Nanobody mutations against a gammaproteobacterial ABM domain protein

The target is an ABM domain-containing protein from Gammaproteobacteria. The site in question takes in a helical stretch, the neighbouring beta strands and the loops around them.

Target sequence: MIIVHGTFPIRSEVRDDAISLMREMVMASRSEHGCVSYEFYVGLTDPNTLLLFQEWESVEALQGHYETDHMEDFLKALPEVLDGEISTRRYEVCSSQDDELDEEDDLMAPPSTPERKDRIIH

Starting nanobody (VHH): QVQLQESGGGLEQPGGSLRLSCATSGVIPRIFFEGWYRQAPGKQRELVATFGVDDDPLYADFVEGRFTISRDNAKNTVYLQMNGLRPEDTAVYYCHALVLDLERPALGAYWGQGTQVTVSS

Predicted structure:
Amino acid sequence: MIIVHGTFPIRSEVRDDAISLMREMVMASRSEHGCVSYEFYVGLTDPNTLLLFQEWESVEALQGHYETDHMEDFLKALPEVLDGEISTRRYEVCSSQDDELDEEDDLMAPPSTPERKDRIIH
Amino acid sequence: QVQLQESGGGLEQPGGSLRLSCATSGVIPRIFFEGWYRQAPGKQRELVATFGVDDDPLYADFVEGRFTISRDNAKNTVYLQMNGLRPEDTAVYYCHALVLDLERPALGAYWGQGTQVTVSS
Repeated sequence: MIIVHGTFPIRSEVRDDAISLMREMVMASRSEHGCVSYEFYVGLTDPNTLLLFQEWESVEALQGHYETDHMEDFLKALPEVLDGEISTRRYEVCSSQDDELDEEDDLMAPPSTPERKDRIIH
Repeated sequence: QVQLQESGGGLEQPGGSLRLSCATSGVIPRIFFEGWYRQAPGKQRELVATFGVDDDPLYADFVEGRFTISRDNAKNTVYLQMNGLRPEDTAVYYCHALVLDLERPALGAYWGQGTQVTVSS
């Protein structure tokens, strides 16, 4: 699984246009094969910096995302709403067993859920 | 790794002209837009001019038709022709590129080191 997040500083004067652009991008991206999650979030201390958080099943799915028509449309519109540098980071989640545990085991009911206290911070 | 290098800054008189250059080097995947920002002392960095994906130029309102952005794809170079210079144009000018690397894949923003433009008052 691939996790990507990035920050998008937007011009306050065109905030409504920026939100509309990003909403369209979210809706289009969520329909793609291999998209696990895709959403923009507003920063609490800098509300004109938006965080994009996305999860993809594979590198191939992420490759496909960058080749879509809606990605090209998004990138064409970005200069008009952007107020600075975009920052991105990519993470590869390595798990051979967890990828197969999509069991929404509603049998997660009582017998196996351990209670755990938080660790003491030193 | 994409590298951007600005040149062409300097000292000029009001009403004078300068031509800034931004050479792009390294492995160059797809550049979606490339252009110019500036930062005057005590001010935030602001967009001056940029090309988008369709090579349609976008200018900040303060440019008022005085600057022209152009591109030489054979040299991987973007230019800013600055005419009618004013003391208010005094700033460090930065080249900026938004780049899509399909092989990583990744979207990244790159900046040059800046070139000083000074217009005497």

All structures here are models, and every statement about binding comes from a prediction rather than a measurement. Numbering runs sequentially along each chain, not by an antibody scheme. Mutations are always in the nanobody, and each round is compared with the parent sequence, meaning the leading design at that point.

Round 1. With P105L+A106L in CDR3, the modelled interface improves, and this becomes the parent sequence. The starting nanobody cannot be placed reliably on the target, but this one can. Leu105 lies against the target's Leu62 and Gln63 and makes a backbone hydrogen bond to Tyr66, while Leu106 rests on target strand residues Val4, Thr88, Arg89 and Arg90. The larger hydrophobic side chains plausibly anchor the loop, though their contributions can't be separated.

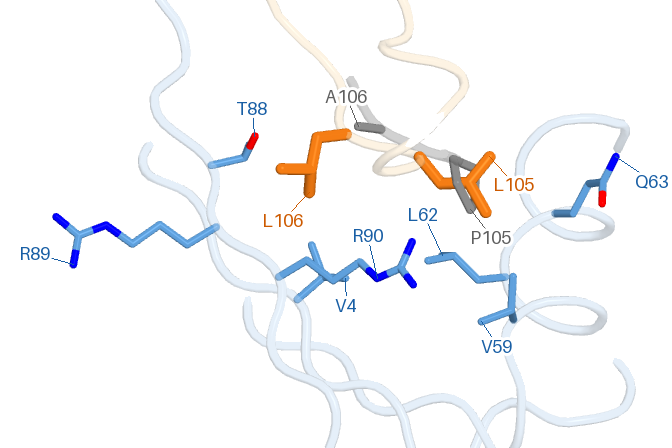
P105L+A106L near target Val4, Leu62, Gln63 and Thr88 to Arg90, with old side chains in gray, new ones in orange and target residues in blue. Each close-up shows one of several predicted models, with close polar atoms joined by dashes; a bond that most other predictions lack is treated as absent in the text.

Round 2. L98I+L100T in CDR3 leaves predicted affinity about unchanged, so the parent sequence stays. Leu98 contacts the target's Leu75 and Pro79, whereas Ile98 contacts Leu78 and Pro79. Thr100 only grazes target Tyr66 and Leu75, where Leu100 sits firmly on Tyr66. Either both mutations matter little or their effects cancel.

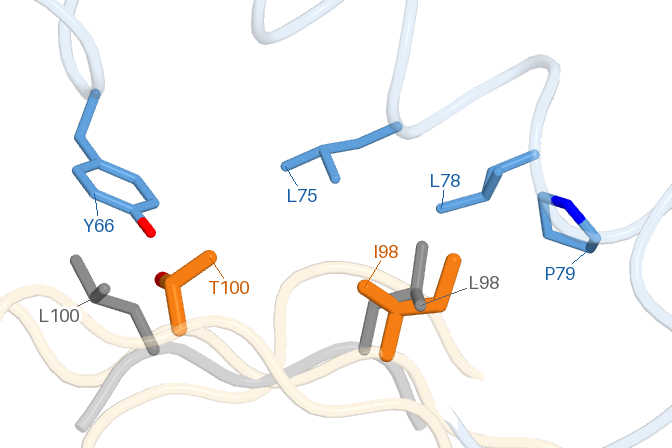
L98I+L100T with target Tyr66, Leu75, Leu78 and Pro79.

Round 3. F32I+F33Y+L106W underperforms in silico and is dropped. In CDR1, position 32 keeps the target's Leu75 but loses Tyr66, and position 33 moves from Leu75 and Lys76 to Pro79. Trp106 gives up leucine's seat on the strands and merely brushes target Tyr66 and Thr88, which suggests it is too bulky. The nanobody shifts, losing the Leu105 backbone hydrogen bond, and new contacts such as a salt bridge from its Arg30 to target Glu72 apparently don't compensate.

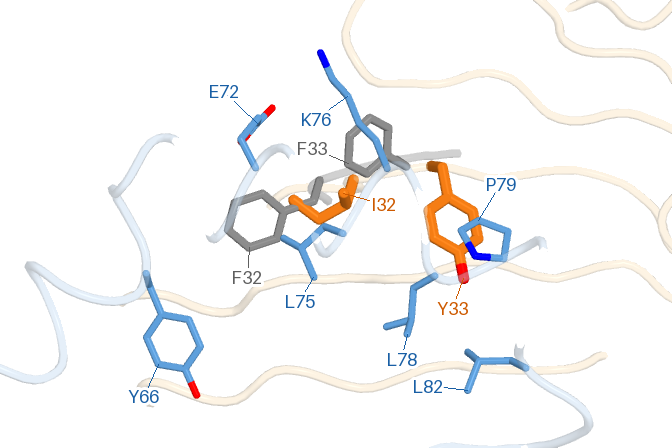
F32I and F33Y with target residues including Tyr66, Leu75, Lys76 and Pro79.

Round 4. G52F+G108F is expected to enhance affinity and is carried forward. Neither glycine has a stable target contact. Phe52 in CDR2 now covers the target's Leu75 and Lys76, taking over from the nanobody's Phe33, while Phe108 in CDR3 lightly touches Ile86, Ser87 and Thr88. The nanobody's Asp55 also gains a salt bridge to Lys76, and its Arg45 hydrogen bonds to the target's Leu82 backbone, albeit near the like-charged Arg11. Added nonpolar packing and the charge pair may both help.

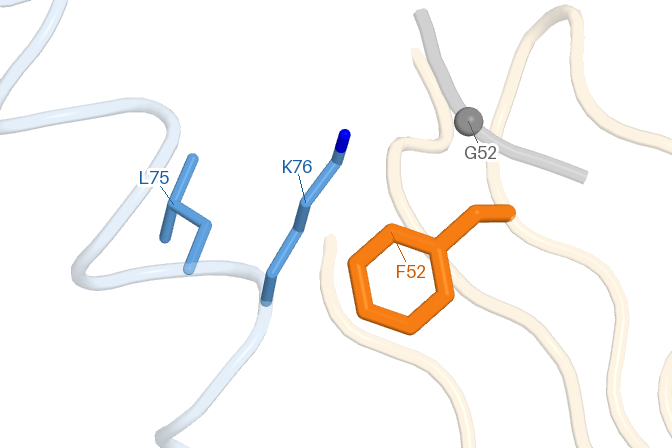
G52F with target Leu75 and Lys76.

Round 5. After D55N+L98Y, predicted affinity decreases sharply, and the parent sequence is retained. Neutral Asn55 in CDR2 loses the aspartate's salt bridge to target Lys76. Tyr98 touches the same target residues as the leucine it replaces: Leu75, Leu78 and Pro79. The lost charge pair is the visible suspect, but a poorly fitting tyrosine can't be excluded.

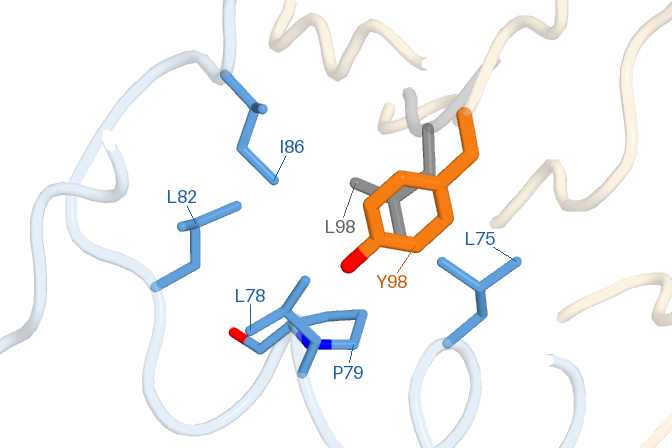
L98Y with target Leu75, Leu78, Pro79, Leu82 and Ile86.

Round 6. F52W+L107N+Y110R makes the modelled interface deteriorate badly and is discarded. No dependable binding mode remains. In the parent sequence, CDR3's Leu107 packs against the target's Phe8 and Leu75, with backbone hydrogen bonds to Tyr66 and Thr88, so polar asparagine probably suits this greasy spot poorly. However, the ring on Leu75 and Lys76 is enlarged too, and Tyr110, which just reaches target Glu85, is also replaced.

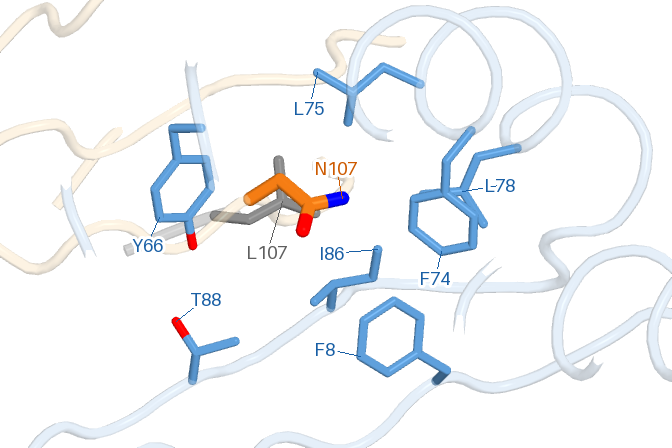
L107N, with the variant overlaid on the parent sequence's pose, near target Phe8, Tyr66, Leu75 and Thr88.

Round 7. L107D+A109F is expected to reduce affinity greatly and is not kept. Again the model can't settle on a placement. Asp107 would bring a charge into leucine's hydrophobic niche. Ala109, also in CDR3, sits against the target's Glu85 and Ile86 and pairs backbone to backbone with Ile86, an arrangement that may leave no room for phenylalanine.

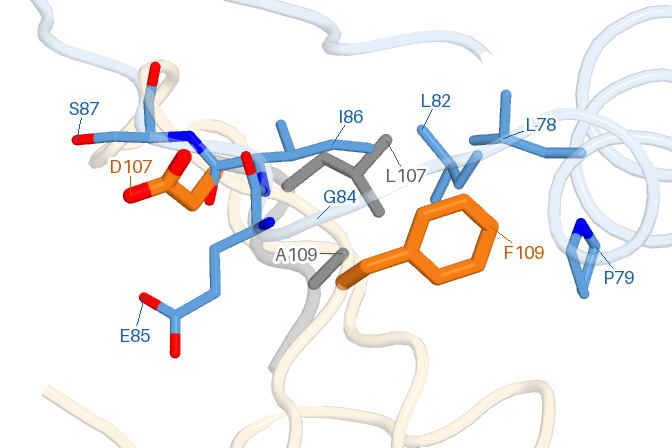
L107D+A109F, overlaid on the parent sequence's pose, near target Leu78, Leu82, Glu85 and Ile86.

Round 8. L106S+A109L underperforms heavily in silico, leaving the parent sequence in place. The complex is no longer predicted reliably. Serine is probably too small and polar to replace Leu106 on target Val4 and Thr88 to Arg90, and Leu109 may crowd the backbone pairing with Ile86. Either could be responsible.

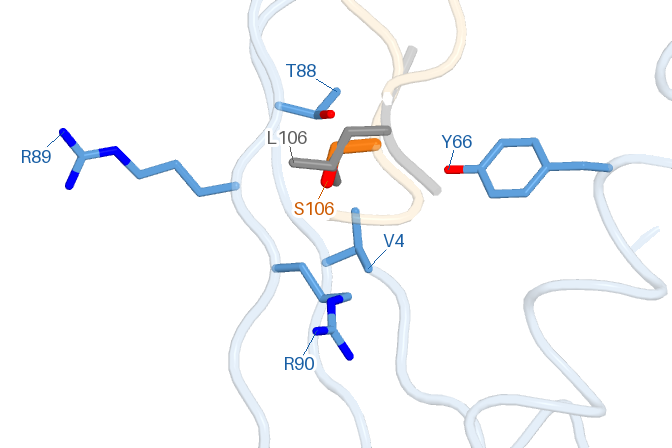
L106S with target Val4, Tyr66, Thr88, Arg89 and Arg90.

Round 9. Predicted affinity decreases steeply with F52M+A109R, which is set aside. This variant also lacks a trustworthy placement. Methionine removes the flat ring lying on target Leu75 and Lys76. Arginine might look like a partner for target Glu85, but it is another large side chain where alanine fits closely.

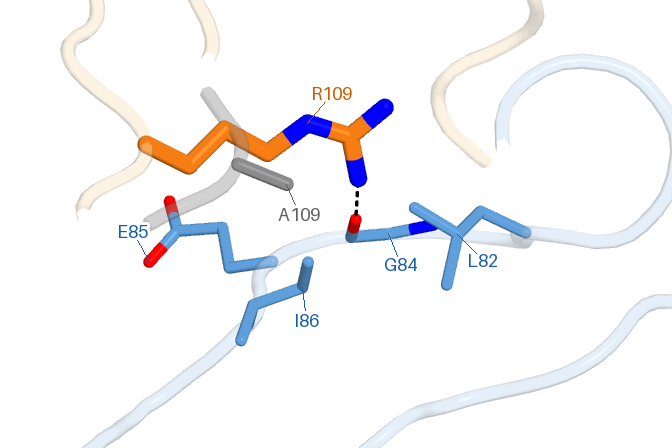
A109R with target Leu82, Gly84, Glu85 and Ile86.

Round 10. L98I+R104L in CDR3 outperforms the parent sequence in silico and replaces it. Ile98 keeps the target's Leu78 and Pro79 but lets go of Leu75. Leu104 preserves the backbone hydrogen bond to target Arg90 while dropping the arginine's contact with His122, and the nanobody's Arg30 gains a salt bridge to Glu67. Removing a positive charge near Arg90 may help, although neither mutation is tested alone.

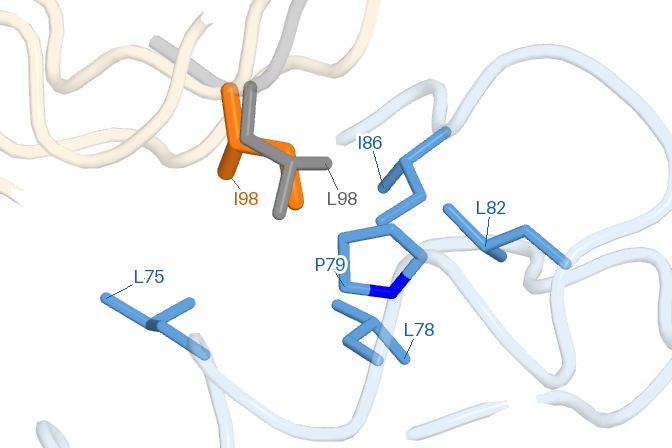
L98I with target Leu75, Leu78, Pro79, Leu82 and Ile86.

Round 11. With F52D+E103D+Y110V, the modelled interface deteriorates markedly, so none is adopted. Phe52's packing on target Glu72, Leu75 and Lys76 gives way to an aspartate near Glu80, a likely repulsion. In CDR3, position 103 still skims target Arg90, and Val110 loses the faint Glu85 contact. The nanobody also loses Asp55's salt bridge to Lys76 and Trp111's hydrogen bond to the Gly84 backbone, despite some new packing elsewhere.

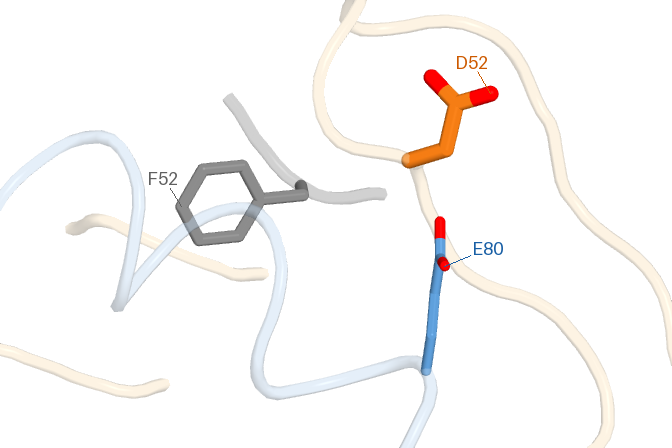
F52D near target Glu80, with the old binder overlaid on the new pose.

Round 12. For P29I+V53K+L58H, predicted affinity increases, giving a new parent sequence. Position 29 in CDR1 and position 58 in CDR2 have no consistent target contact before or after. Lys53 in CDR2 newly comes within reach of target Glu72, and the nanobody's Leu107 picks up Met71. The opposite charges may attract, but these small changes don't really explain the result.

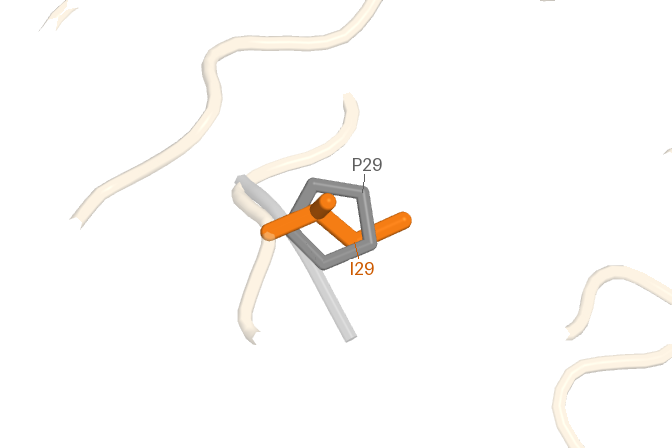
P29I, with no target residue close enough to be drawn.

Round 13. F33P+A109S is expected to reduce affinity substantially and goes no further. Phe33, by now resting on target Pro79, becomes a proline that hardly reaches Leu75. Ser109 contacts target Glu85 and Ile86 and hydrogen bonds to the Ile86 backbone, but alanine's backbone-to-backbone pairing is gone. The nanobody moves, pulling Phe52 off Leu75 and Leu107 off Met71. Proline may distort the start of the strand after CDR1, or serine may disturb the pairing.

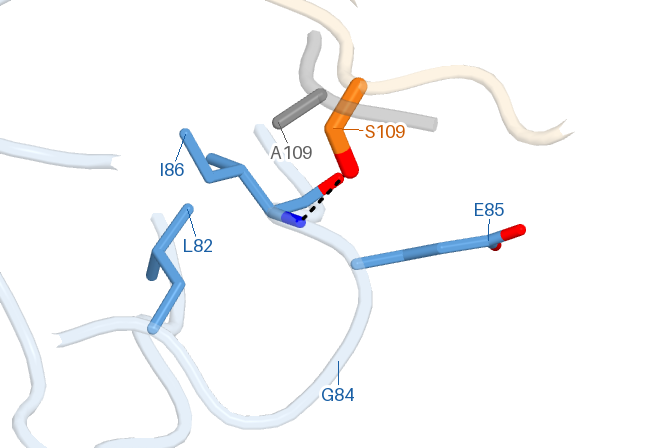
A109S with target Leu82, Gly84, Glu85 and Ile86.

Round 14. The modelled interface improves with F33A+D56T+P57T+E103V, and all are carried forward. Ala33 gives up the contact with target Pro79. In CDR2, Thr56 newly grazes Lys76 and position 57 stays clear, while position 103 remains at the fringe of Arg90. The nanobody repositions so that framework Tyr37 hydrogen bonds to the Pro79 backbone and Leu47 lies on Pro79 and Glu80, although Phe52 leaves Glu72 and Leu75, and Leu107 leaves Tyr66. Removing the ring at 33 may let the framework approach, but no variant isolates this.

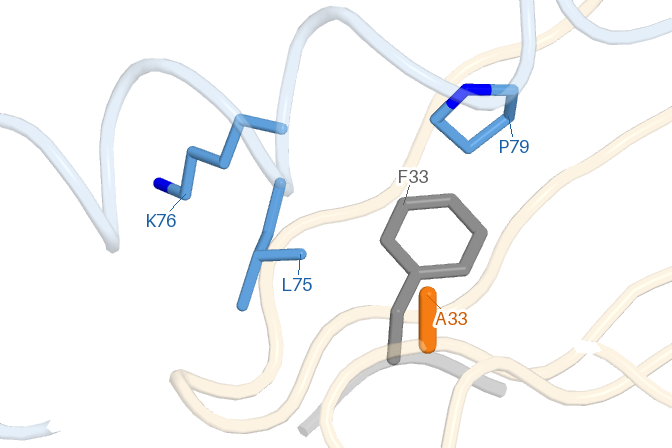
F33A with target Leu75, Lys76 and Pro79.

Round 15. H96A+I98K in CDR3 underperforms severely in silico and is rejected. No reliable complex emerges. In the parent sequence, His96 rests on target Pro79 and Ile98 on Leu78 and Pro79. Alanine likely leaves a gap, and lysine would put a charge against that nonpolar patch.

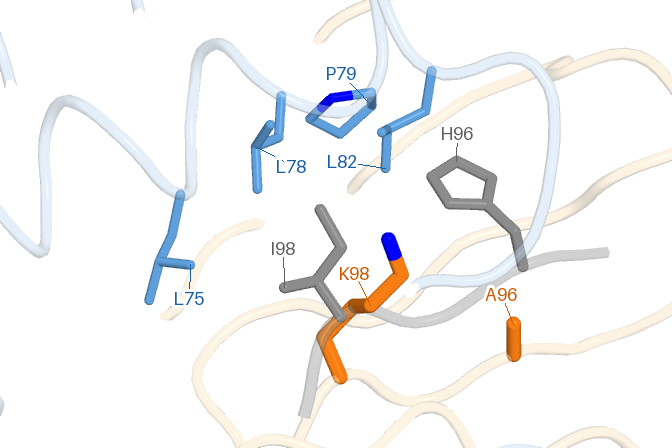
H96A+I98K with target Leu75, Leu78, Pro79 and Leu82.

The best design overall is the one from round 14. It far outperforms the starting nanobody in silico, and its interface is predicted with confidence.

Final sequence: QVQLQESGGGLEQPGGSLRLSCATSGVIIRIFAEGWYRQAPGKQRELVATFFKDDTTHYADFVEGRFTISRDNAKNTVYLQMNGLRPEDTAVYYCHAIVLDLVLLLLFAYWGQGTQVTVSS

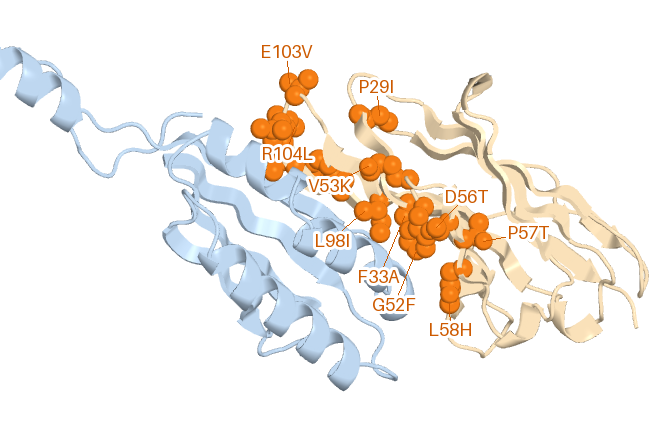
The final complex, with the target in pale blue, the nanobody in pale orange and side chains that differ from the start as orange spheres.

For this target, the predictions favor a hydrophobic CDR3 spanning helix and strand. Leucines at 105, 106 and 107 cover the target's Leu62 and Gln63, its Val4 and Thr88 to Arg90, and its Leu75, respectively, with Phe108 on Thr88. Backbone hydrogen bonds from nanobody residues 104, 105, 107 and 109 reach target Arg90, Tyr66, Thr88 and Ile86.

Around the target's Leu75 to Pro79, they favor mostly nonpolar cover from the nanobody's Phe32, Leu47, Phe52, His96 and an aliphatic residue at 98. Complementary charges sit at the rim: nanobody Arg30 pairs with target Glu67, and an aspartate pairs with Lys76 (Asp55 earlier, Asp54 in the final design).

The predictions argue against polar or charged residues at 107, serine or tryptophan at 106, tyrosine or lysine at 98, and replacing Ala109 or Phe52. Each of these is tested only alongside other mutations, so treat them as patterns rather than isolated effects.